# Nanobody edits against a Planctomycetota HPt domain-containing protein

Target, an HPt domain-containing protein from Planctomycetota: MRLLNFEMMTNLQNTEPLTNDNNLNLYATLSIFVTKAPRLMDCIQETIKSENITELEEYAAKLIIFSDNAQLEGFTQRVKNLIIAARENNFHIAEKEVESLRESFEKMTKMVCSAI

Starting nanobody binder, numbered sequentially: QVQLQESGGGLVQAGGSLRLSCAASGHTFSIDVVGWFRQAPGKEREFVGAISWRGGSTSYADSVKDRFTISRDNAKNTVYLEMNNLKPEDTAVYYCAASPILARYPDRPLLYAYWGQGTQVTVSS

Co-folded model of the target and the binder:
């Protein structure tokens, strides 16, 4: 009984050592997202103005990779909604979605700066 | 993070068949598309085909369209590339890759965030 509890605690520690690593990984991925997202949003906005679906999808895929790695599910879904709007030739809605993404990014940036 | 592992490569005679597997693990809920790419020695990587993760719709490069079939087993988080009537020009390292978006044209490697290590397919004449 005691030996089994020790083995359970050891197994939890082997899984649980990732708790600090998960927090450090989350901060690292969030830092990368904060660094990369502004240019990607600028590129996406330019592809909306030029109605270039191919480039829009490529920039959006990169942005989603960063937001998904940072576990920003809401942000990721909004980028996916932007792609859907652009595919439907509704570039007015797509531009509103980019503006909304920038607003969400600014709020997130304030939270990151506060944590530092 | 998503990990991809190809298997099923090997040596096969021309006219033969081979089935490759791509097993996905990790945060697989983020996958919308799995694509197959291949790279022959001294050549650029080329698109083979893709399957949507949830809808099952497929697309193929013209060079393989009537010979290759992509399928998915949702219960096993595995995508298959079934290759029939193989030709020596099909000799390559085959890669599976995963994308977080369902793009209009899935043949662009820049769409794919996660890549397997590759499996060799050799077709002898």

All structures were computed, and every binding outcome was inferred from those predicted interfaces rather than measured.

## Alanine 113 to glycine

Alanine 113 to glycine was predicted to favor binding. The starting binder had no reliable pose, whereas this mutant docked with Gly113, in CDR3, grazing target Ile65. So faint a contact hardly explained the gain; losing the methyl group may have given the loop room or flexibility. The mutant became the parent sequence.

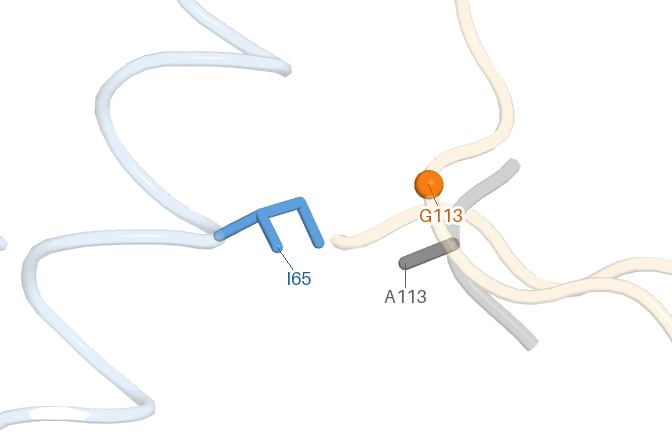
Alanine 113 to glycine near target Ile65, with the old side chain gray, the new one orange and target residues blue. Dashes in these pictures mark polar contacts in a single prediction; the discussion ignores those that don't recur across predictions.

## Leucine 111 to glycine

Predicted binding after leucine 111 to glycine was far worse than that of the parent sequence. This CDR3 leucine had rested against target Glu57 and Glu58, and without it no dependable pose emerged. Glutamate has a short hydrocarbon stem, which the leucine probably covered and glycine could not. Leu111 stayed.

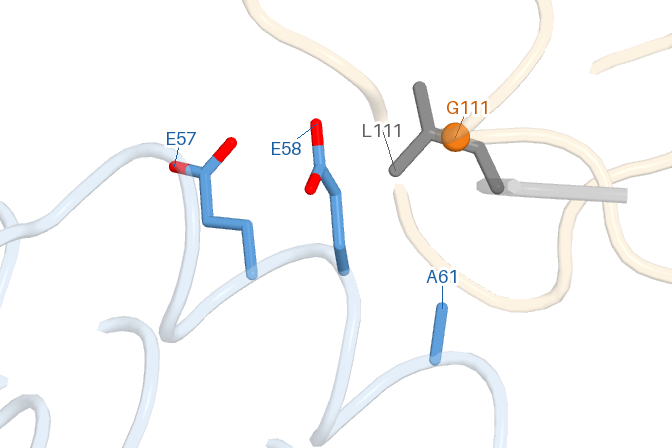
Leucine 111 to glycine beside target Glu57, Glu58 and Ala61.

## Serine 30 to glycine, leucine 102 to glycine, arginine 108 to isoleucine

These three edits probably left the binder holding the target far less tightly, and its placement became uncertain. Ser30, in CDR1, had brushed target Asp68. In CDR3, the Leu102 backbone had hydrogen-bonded to target Arg87, while Arg108 had lain against target Thr54, hydrogen-bonded to its backbone and formed salt bridges with Glu57 and Glu58. Isoleucine cannot supply those polar bonds, although either glycine may also have hurt. None was kept.

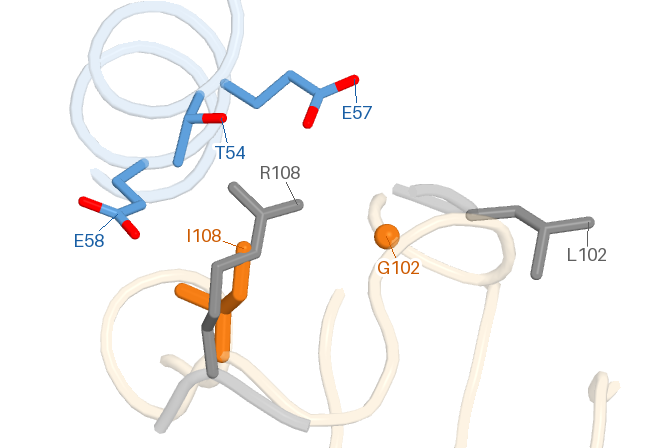
Arginine 108 to isoleucine and leucine 102 to glycine, laid onto the parent pose with target Thr54, Glu57 and Glu58.

## Serine 30 to histidine, leucine 110 to asparagine, glycine 113 to phenylalanine

The predicted effect of this trio was strongly unfavorable, with no trustworthy pose. Leu110, in CDR3, had packed against target Glu58, while Ser30 and Gly113 had only skimmed target Asp68 and Ile65. Asparagine may have covered the glutamate stem poorly, or either new ring may have crowded the interface. The parent sequence was retained.

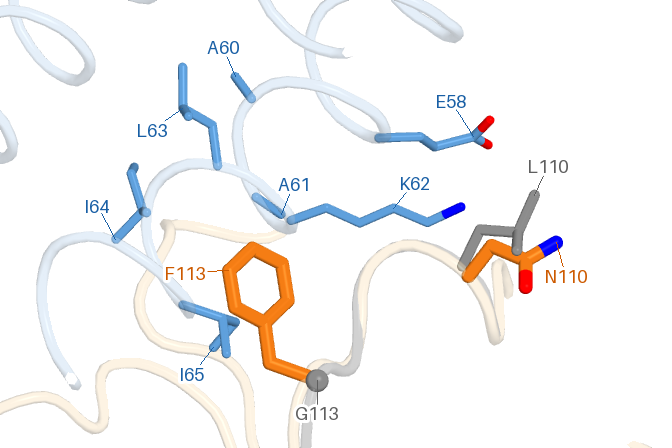
Leucine 110 to asparagine and glycine 113 to phenylalanine, laid onto the parent pose with target Glu58 and Ala60 through Ile65.

## Proline 100 to leucine, alanine 103 to histidine, arginine 108 to asparagine

Modelled binding after these CDR3 edits fell far below that of the parent sequence, and the complex was no longer well defined. Pro100 had sat on a nonpolar patch of target Ala61, Ile64 and Ile65, and Ala103 had lightly touched target Glu57 and Arg87. Short, neutral asparagine could not reproduce the salt bridges of Arg108, a plausible but unisolated cause. The mutant was dropped.

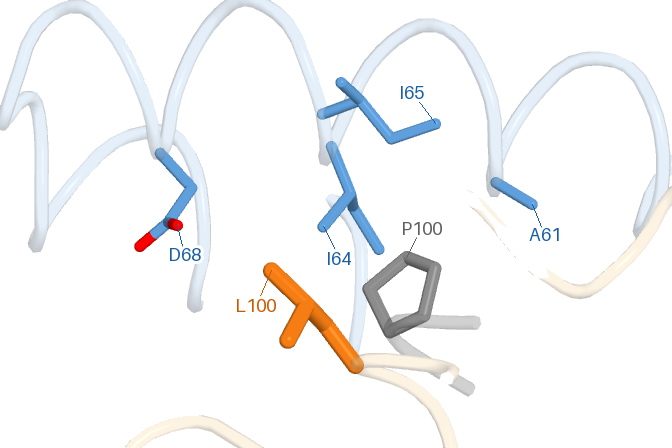
Proline 100 to leucine beside target Ala61, Ile64, Ile65 and Asp68.

## Alanine 103 to serine, leucine 110 to isoleucine, leucine 111 to proline

This combination was expected to leave the binder gripping far more weakly, and it gave no credible pose. Ala103 had made only faint contacts, but both leucines had leaned on target Glu58, and Leu111 on Glu57 too. Proline shortens the side chain's reach and constrains the backbone, making position 111 a likely suspect. The parent sequence stood.

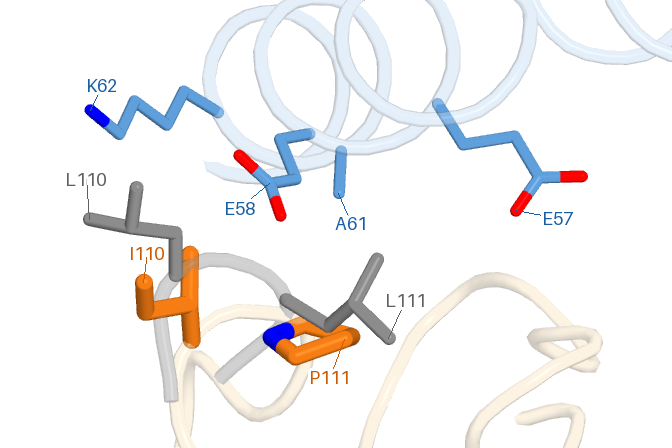
Leucine 111 to proline and leucine 110 to isoleucine near target Glu57, Glu58, Ala61 and Lys62.

## Alanine 103 to serine, arginine 104 to serine, leucine 110 to valine

Together, these edits had a favorable predicted effect on binding. The Ser103 hydroxyl offered a donor that alanine lacked, and the residue now hydrogen-bonded to target Glu57. Ser104 gave up the arginine's marginal contact with that glutamate, and Val110 preserved the packing on target Glu58. In CDR1, Phe29 settled against target Glu73 and the Ser30 backbone bonded to target Lys80. No edit could be credited alone, and all three entered the parent sequence.

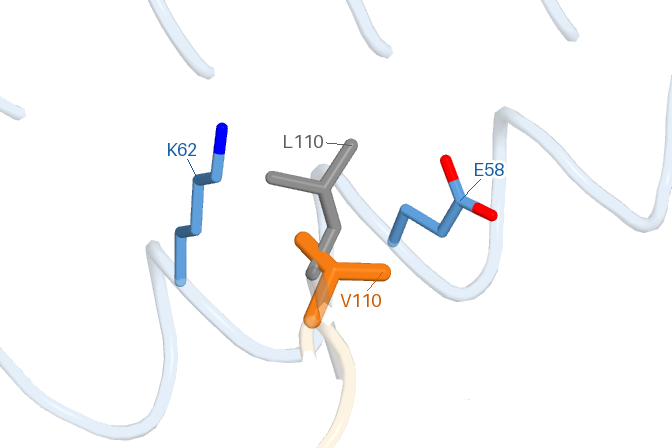
Leucine 110 to valine beside target Glu58 and Lys62.

## Phenylalanine 29 to serine, leucine 102 to valine, leucine 111 to arginine

Computed binding for this mutant was much poorer than for the parent sequence, with no reliable docking. Phe29 had covered target Glu73, and the Leu102 backbone had bonded to target Arg87. Arginine might seem a natural partner for target Glu57 and Glu58, but in this combination it did not make up for the packing of Leu111. The edits were discarded.

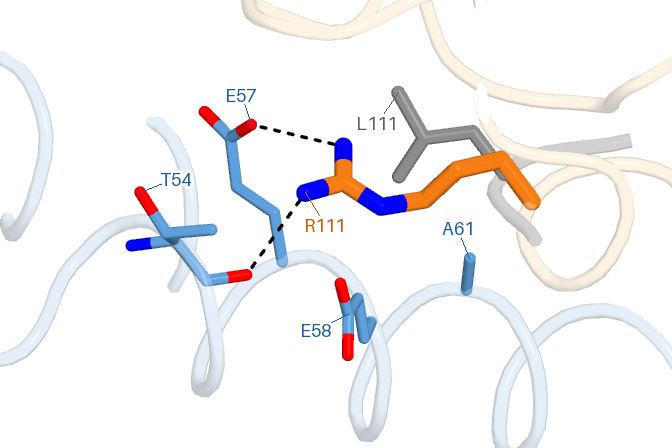
Leucine 111 to arginine near target Thr54, Glu57, Glu58 and Ala61.

## Leucine 111 to valine

Leucine 111 to valine probably weakened binding greatly. Even this conservative edit left the binder without a settled pose. Valine is one carbon shorter and branches next to the backbone, so contact with target Glu57 and Glu58 apparently needed leucine's reach and shape as well as its nonpolar character. Leu111 remained.

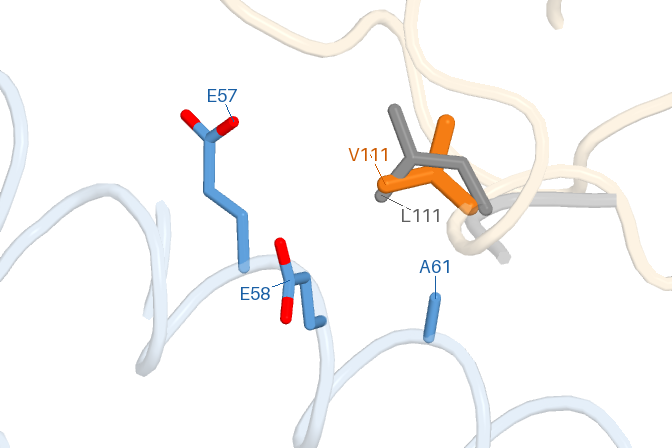
Leucine 111 to valine beside target Glu57, Glu58 and Ala61.

## Phenylalanine 29 to tryptophan, proline 100 to isoleucine, glycine 113 to proline

The modelled effect of these edits was highly unfavorable, and no convincing complex formed. Phe29 had rested on target Glu73. Pro100 had occupied the target's nonpolar patch and bonded to Lys80 through its backbone, and Gly113 had grazed target Ile65. Proline at 113 may have removed the freedom glycine provided, but the contacts did not single out a cause. Nothing was carried forward.

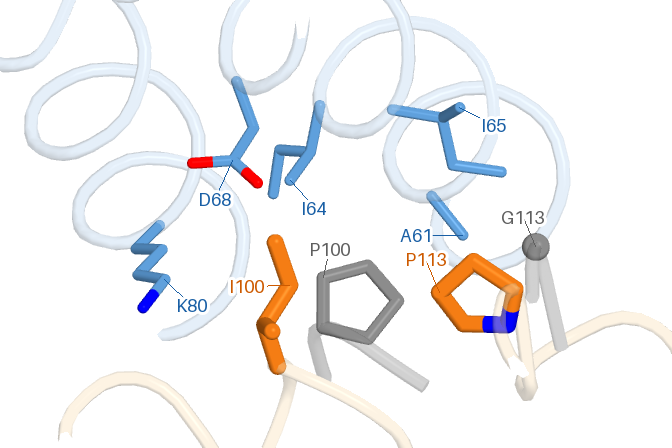
Proline 100 to isoleucine and glycine 113 to proline with target Ala61, Ile64, Ile65, Asp68 and Lys80.

## Serine 30 to arginine, isoleucine 101 to methionine, leucine 102 to glutamine

Predicted binding after these edits was worse than that of the parent sequence. Ser30 had hydrogen-bonded to target Asp68 and Lys80; Arg30 lay against Asp68 and bonded to its backbone, but lost Lys80. Met101, in CDR3, extended the isoleucine's packing from target Glu57 to Ala61 and Ile83. However, Gln102 lost the backbone bond to target Arg87, and binder Tyr114 came off target Ile65. These losses seemed to outweigh the added packing, and the mutant was set aside.

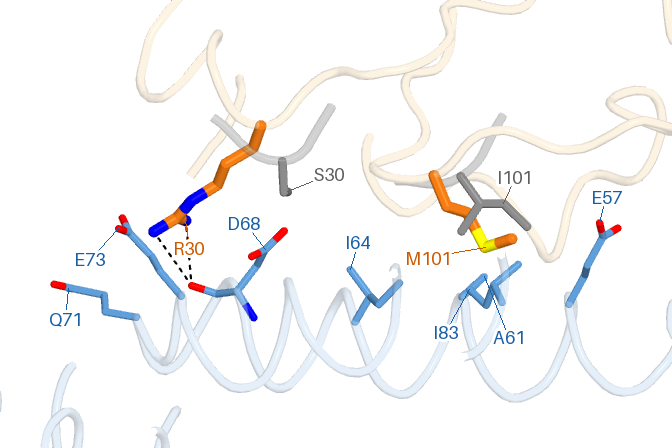
Isoleucine 101 to methionine and serine 30 to arginine with target Glu57, Ala61, Ile64, Asp68, Gln71, Glu73 and Ile83.

## Serine 30 to asparagine, proline 100 to leucine, tyrosine 105 to phenylalanine

This set probably left the binder holding the target far more tightly. Asn30 kept serine's bonds to target Asp68 and Lys80, added one to Glu73 and packed against Lys80, plausibly because its amide reached further. Leu100 traded target Ala61 for Asp68 while keeping Ile64, Ile65 and the Lys80 backbone bond. Position 105, in CDR3, made no lasting contact before or after.

Binder His27 gained a hydrogen bond to target Glu73 as Phe29 left it, and binder Ile101 reached target Ile64. Leu100 had earlier appeared in a mutant that lost its pose, so its context evidently mattered. All three edits joined the parent sequence, sharing the credit.

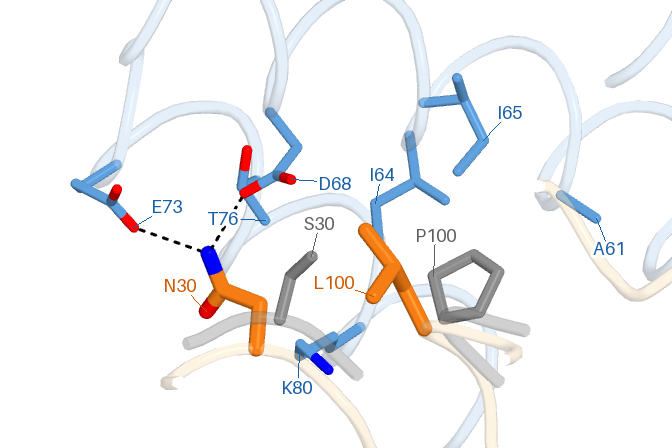
Proline 100 to leucine and serine 30 to asparagine with target Ala61, Ile64, Ile65, Asp68, Glu73, Thr76 and Lys80.

## Leucine 100 to phenylalanine, serine 104 to isoleucine, leucine 111 to glutamate

The computed effect here was severely unfavorable, leaving the pose unresolved. Leu100 had fitted against target Ile64, Ile65 and Asp68, where a ring may have been too bulky, and Ser104 had just reached target Arg87. Glu111 replaced the packing on target Glu57 and Glu58 with a like charge, probably inviting repulsion. The parent sequence was unchanged.

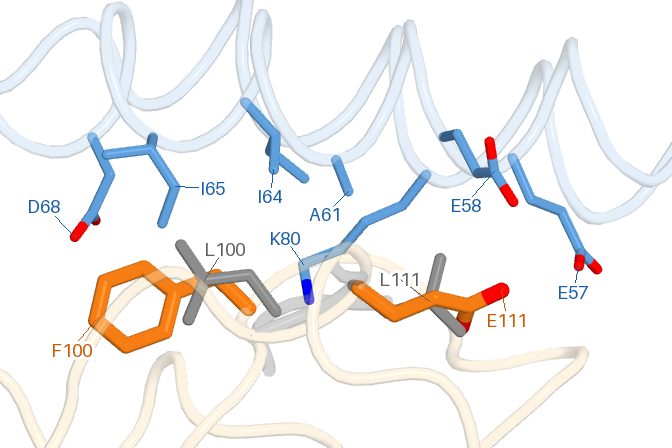
Leucine 100 to phenylalanine and leucine 111 to glutamate, laid onto the parent pose with target Glu57, Glu58, Ala61, Ile64, Ile65, Asp68 and Lys80.

## Asparagine 30 to glutamine, leucine 102 to tyrosine, tyrosine 114 to methionine

Expected binding after these edits was far below that of the parent sequence. Gln30 bonded to target Lys80 but lost Asp68 and Glu73, perhaps because its longer side chain misplaced the amide. Tyr102 kept the backbone bond to target Arg87. Tyr114, in CDR3, had packed on target Ile65 and hydrogen-bonded to Asp68 and Asn69; methionine, lacking both ring and hydroxyl, made no stable contact. Binder His27, Leu100 and Ile101 also lost contacts. None of the edits was adopted.

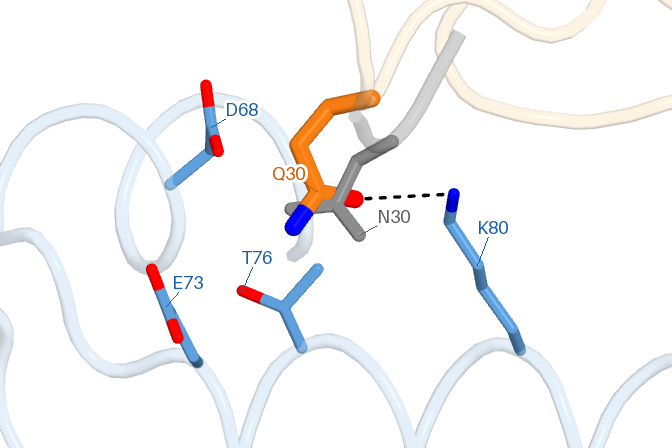
Asparagine 30 to glutamine beside target Asp68, Glu73, Thr76 and Lys80.

## Arginine 108 to lysine

Arginine 108 to lysine probably loosened the binder's hold. Lysine kept the salt bridge to target Glu58 but lost the one to Glu57 and both contacts with Thr54. Positive charge alone therefore seemed insufficient, as arginine's broad guanidinium group can engage several partners at once. Arg108 stayed.

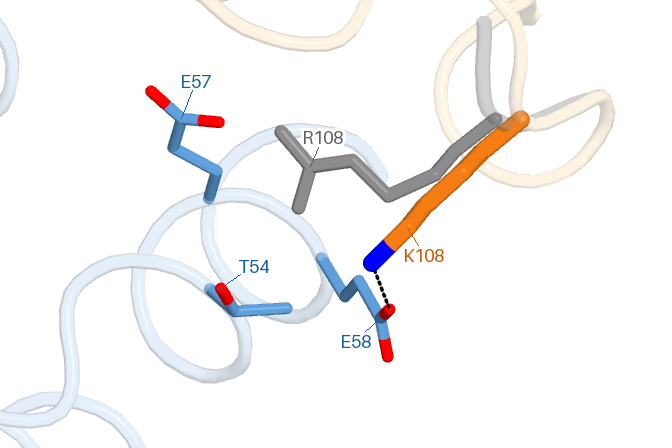
Arginine 108 to lysine beside target Thr54, Glu57 and Glu58.

## Aspartate 32 to histidine, serine 103 to valine, serine 104 to proline

These edits were predicted to be very unfavorable, and the binder could not be placed reliably. Asp32, in CDR1, had formed a salt bridge with target Lys80, and Ser103 had hydrogen-bonded to target Glu57. Histidine removed the negative charge and valine the hydroxyl, while proline may have distorted the loop near target Arg87. Any of these could have contributed, and the parent sequence was kept.

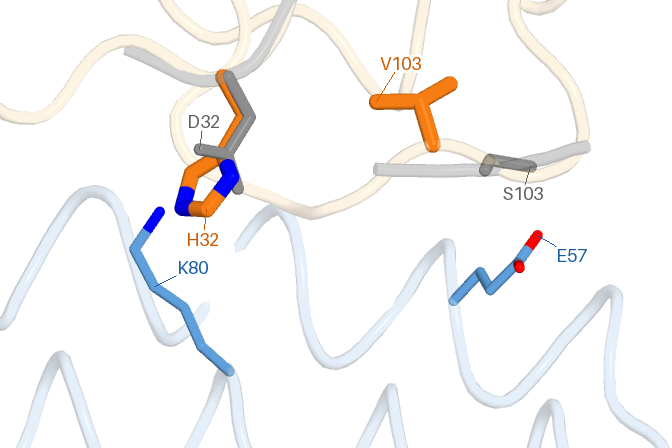
Aspartate 32 to histidine and serine 103 to valine, laid onto the parent pose with target Glu57 and Lys80.

## The best design and what the target favored

The best design carried Asn30, Leu100, Ser103, Ser104, Phe105, Val110 and Gly113. It had a well-defined modelled interface and far better predicted binding than the starting nanobody.

Final sequence: QVQLQESGGGLVQAGGSLRLSCAASGHTFNIDVVGWFRQAPGKEREFVGAISWRGGSTSYADSVKDRFTISRDNAKNTVYLEMNNLKPEDTAVYYCAASLILSSFPDRPVLYGYWGQGTQVTVSS

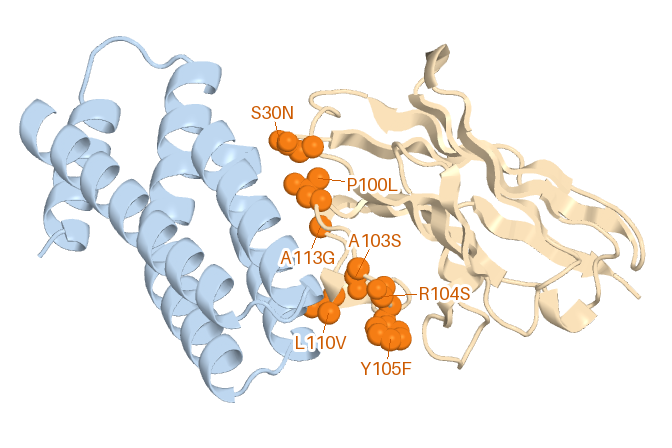
The final complex, with the target pale blue, the binder pale orange and side chains that differ from the start as orange spheres.

The predictions favored a binder that covered the nonpolar center of this helical face and paired with the charges around it. Aliphatic Leu100 and Ile101 between them covered target Ala61, Ile64, Ile65 and Ile83, while Tyr114 combined packing on target Ile65 with bonds to Asp68 and Asn69. Around target Glu57 and Glu58, the models preferred arginine at 108 and leucine at 111, supported by a hydroxyl at 103 and a small nonpolar residue at 110.

In CDR1, the favored arrangement had a short amide at 30 linking target Asp68, Glu73 and Lys80, with His27 bonding to Glu73 and acidic Asp32 pairing with Lys80. Position 102 reached target Arg87 through its backbone, and glycine was preferred at 113.

The predictions argued most clearly against shrinking Leu111 or replacing Arg108, even with lysine. Longer side chains at 30, bulk or proline at 113, and loss of Asp32 or Tyr114 also looked unfavorable, although these were tested only alongside other edits.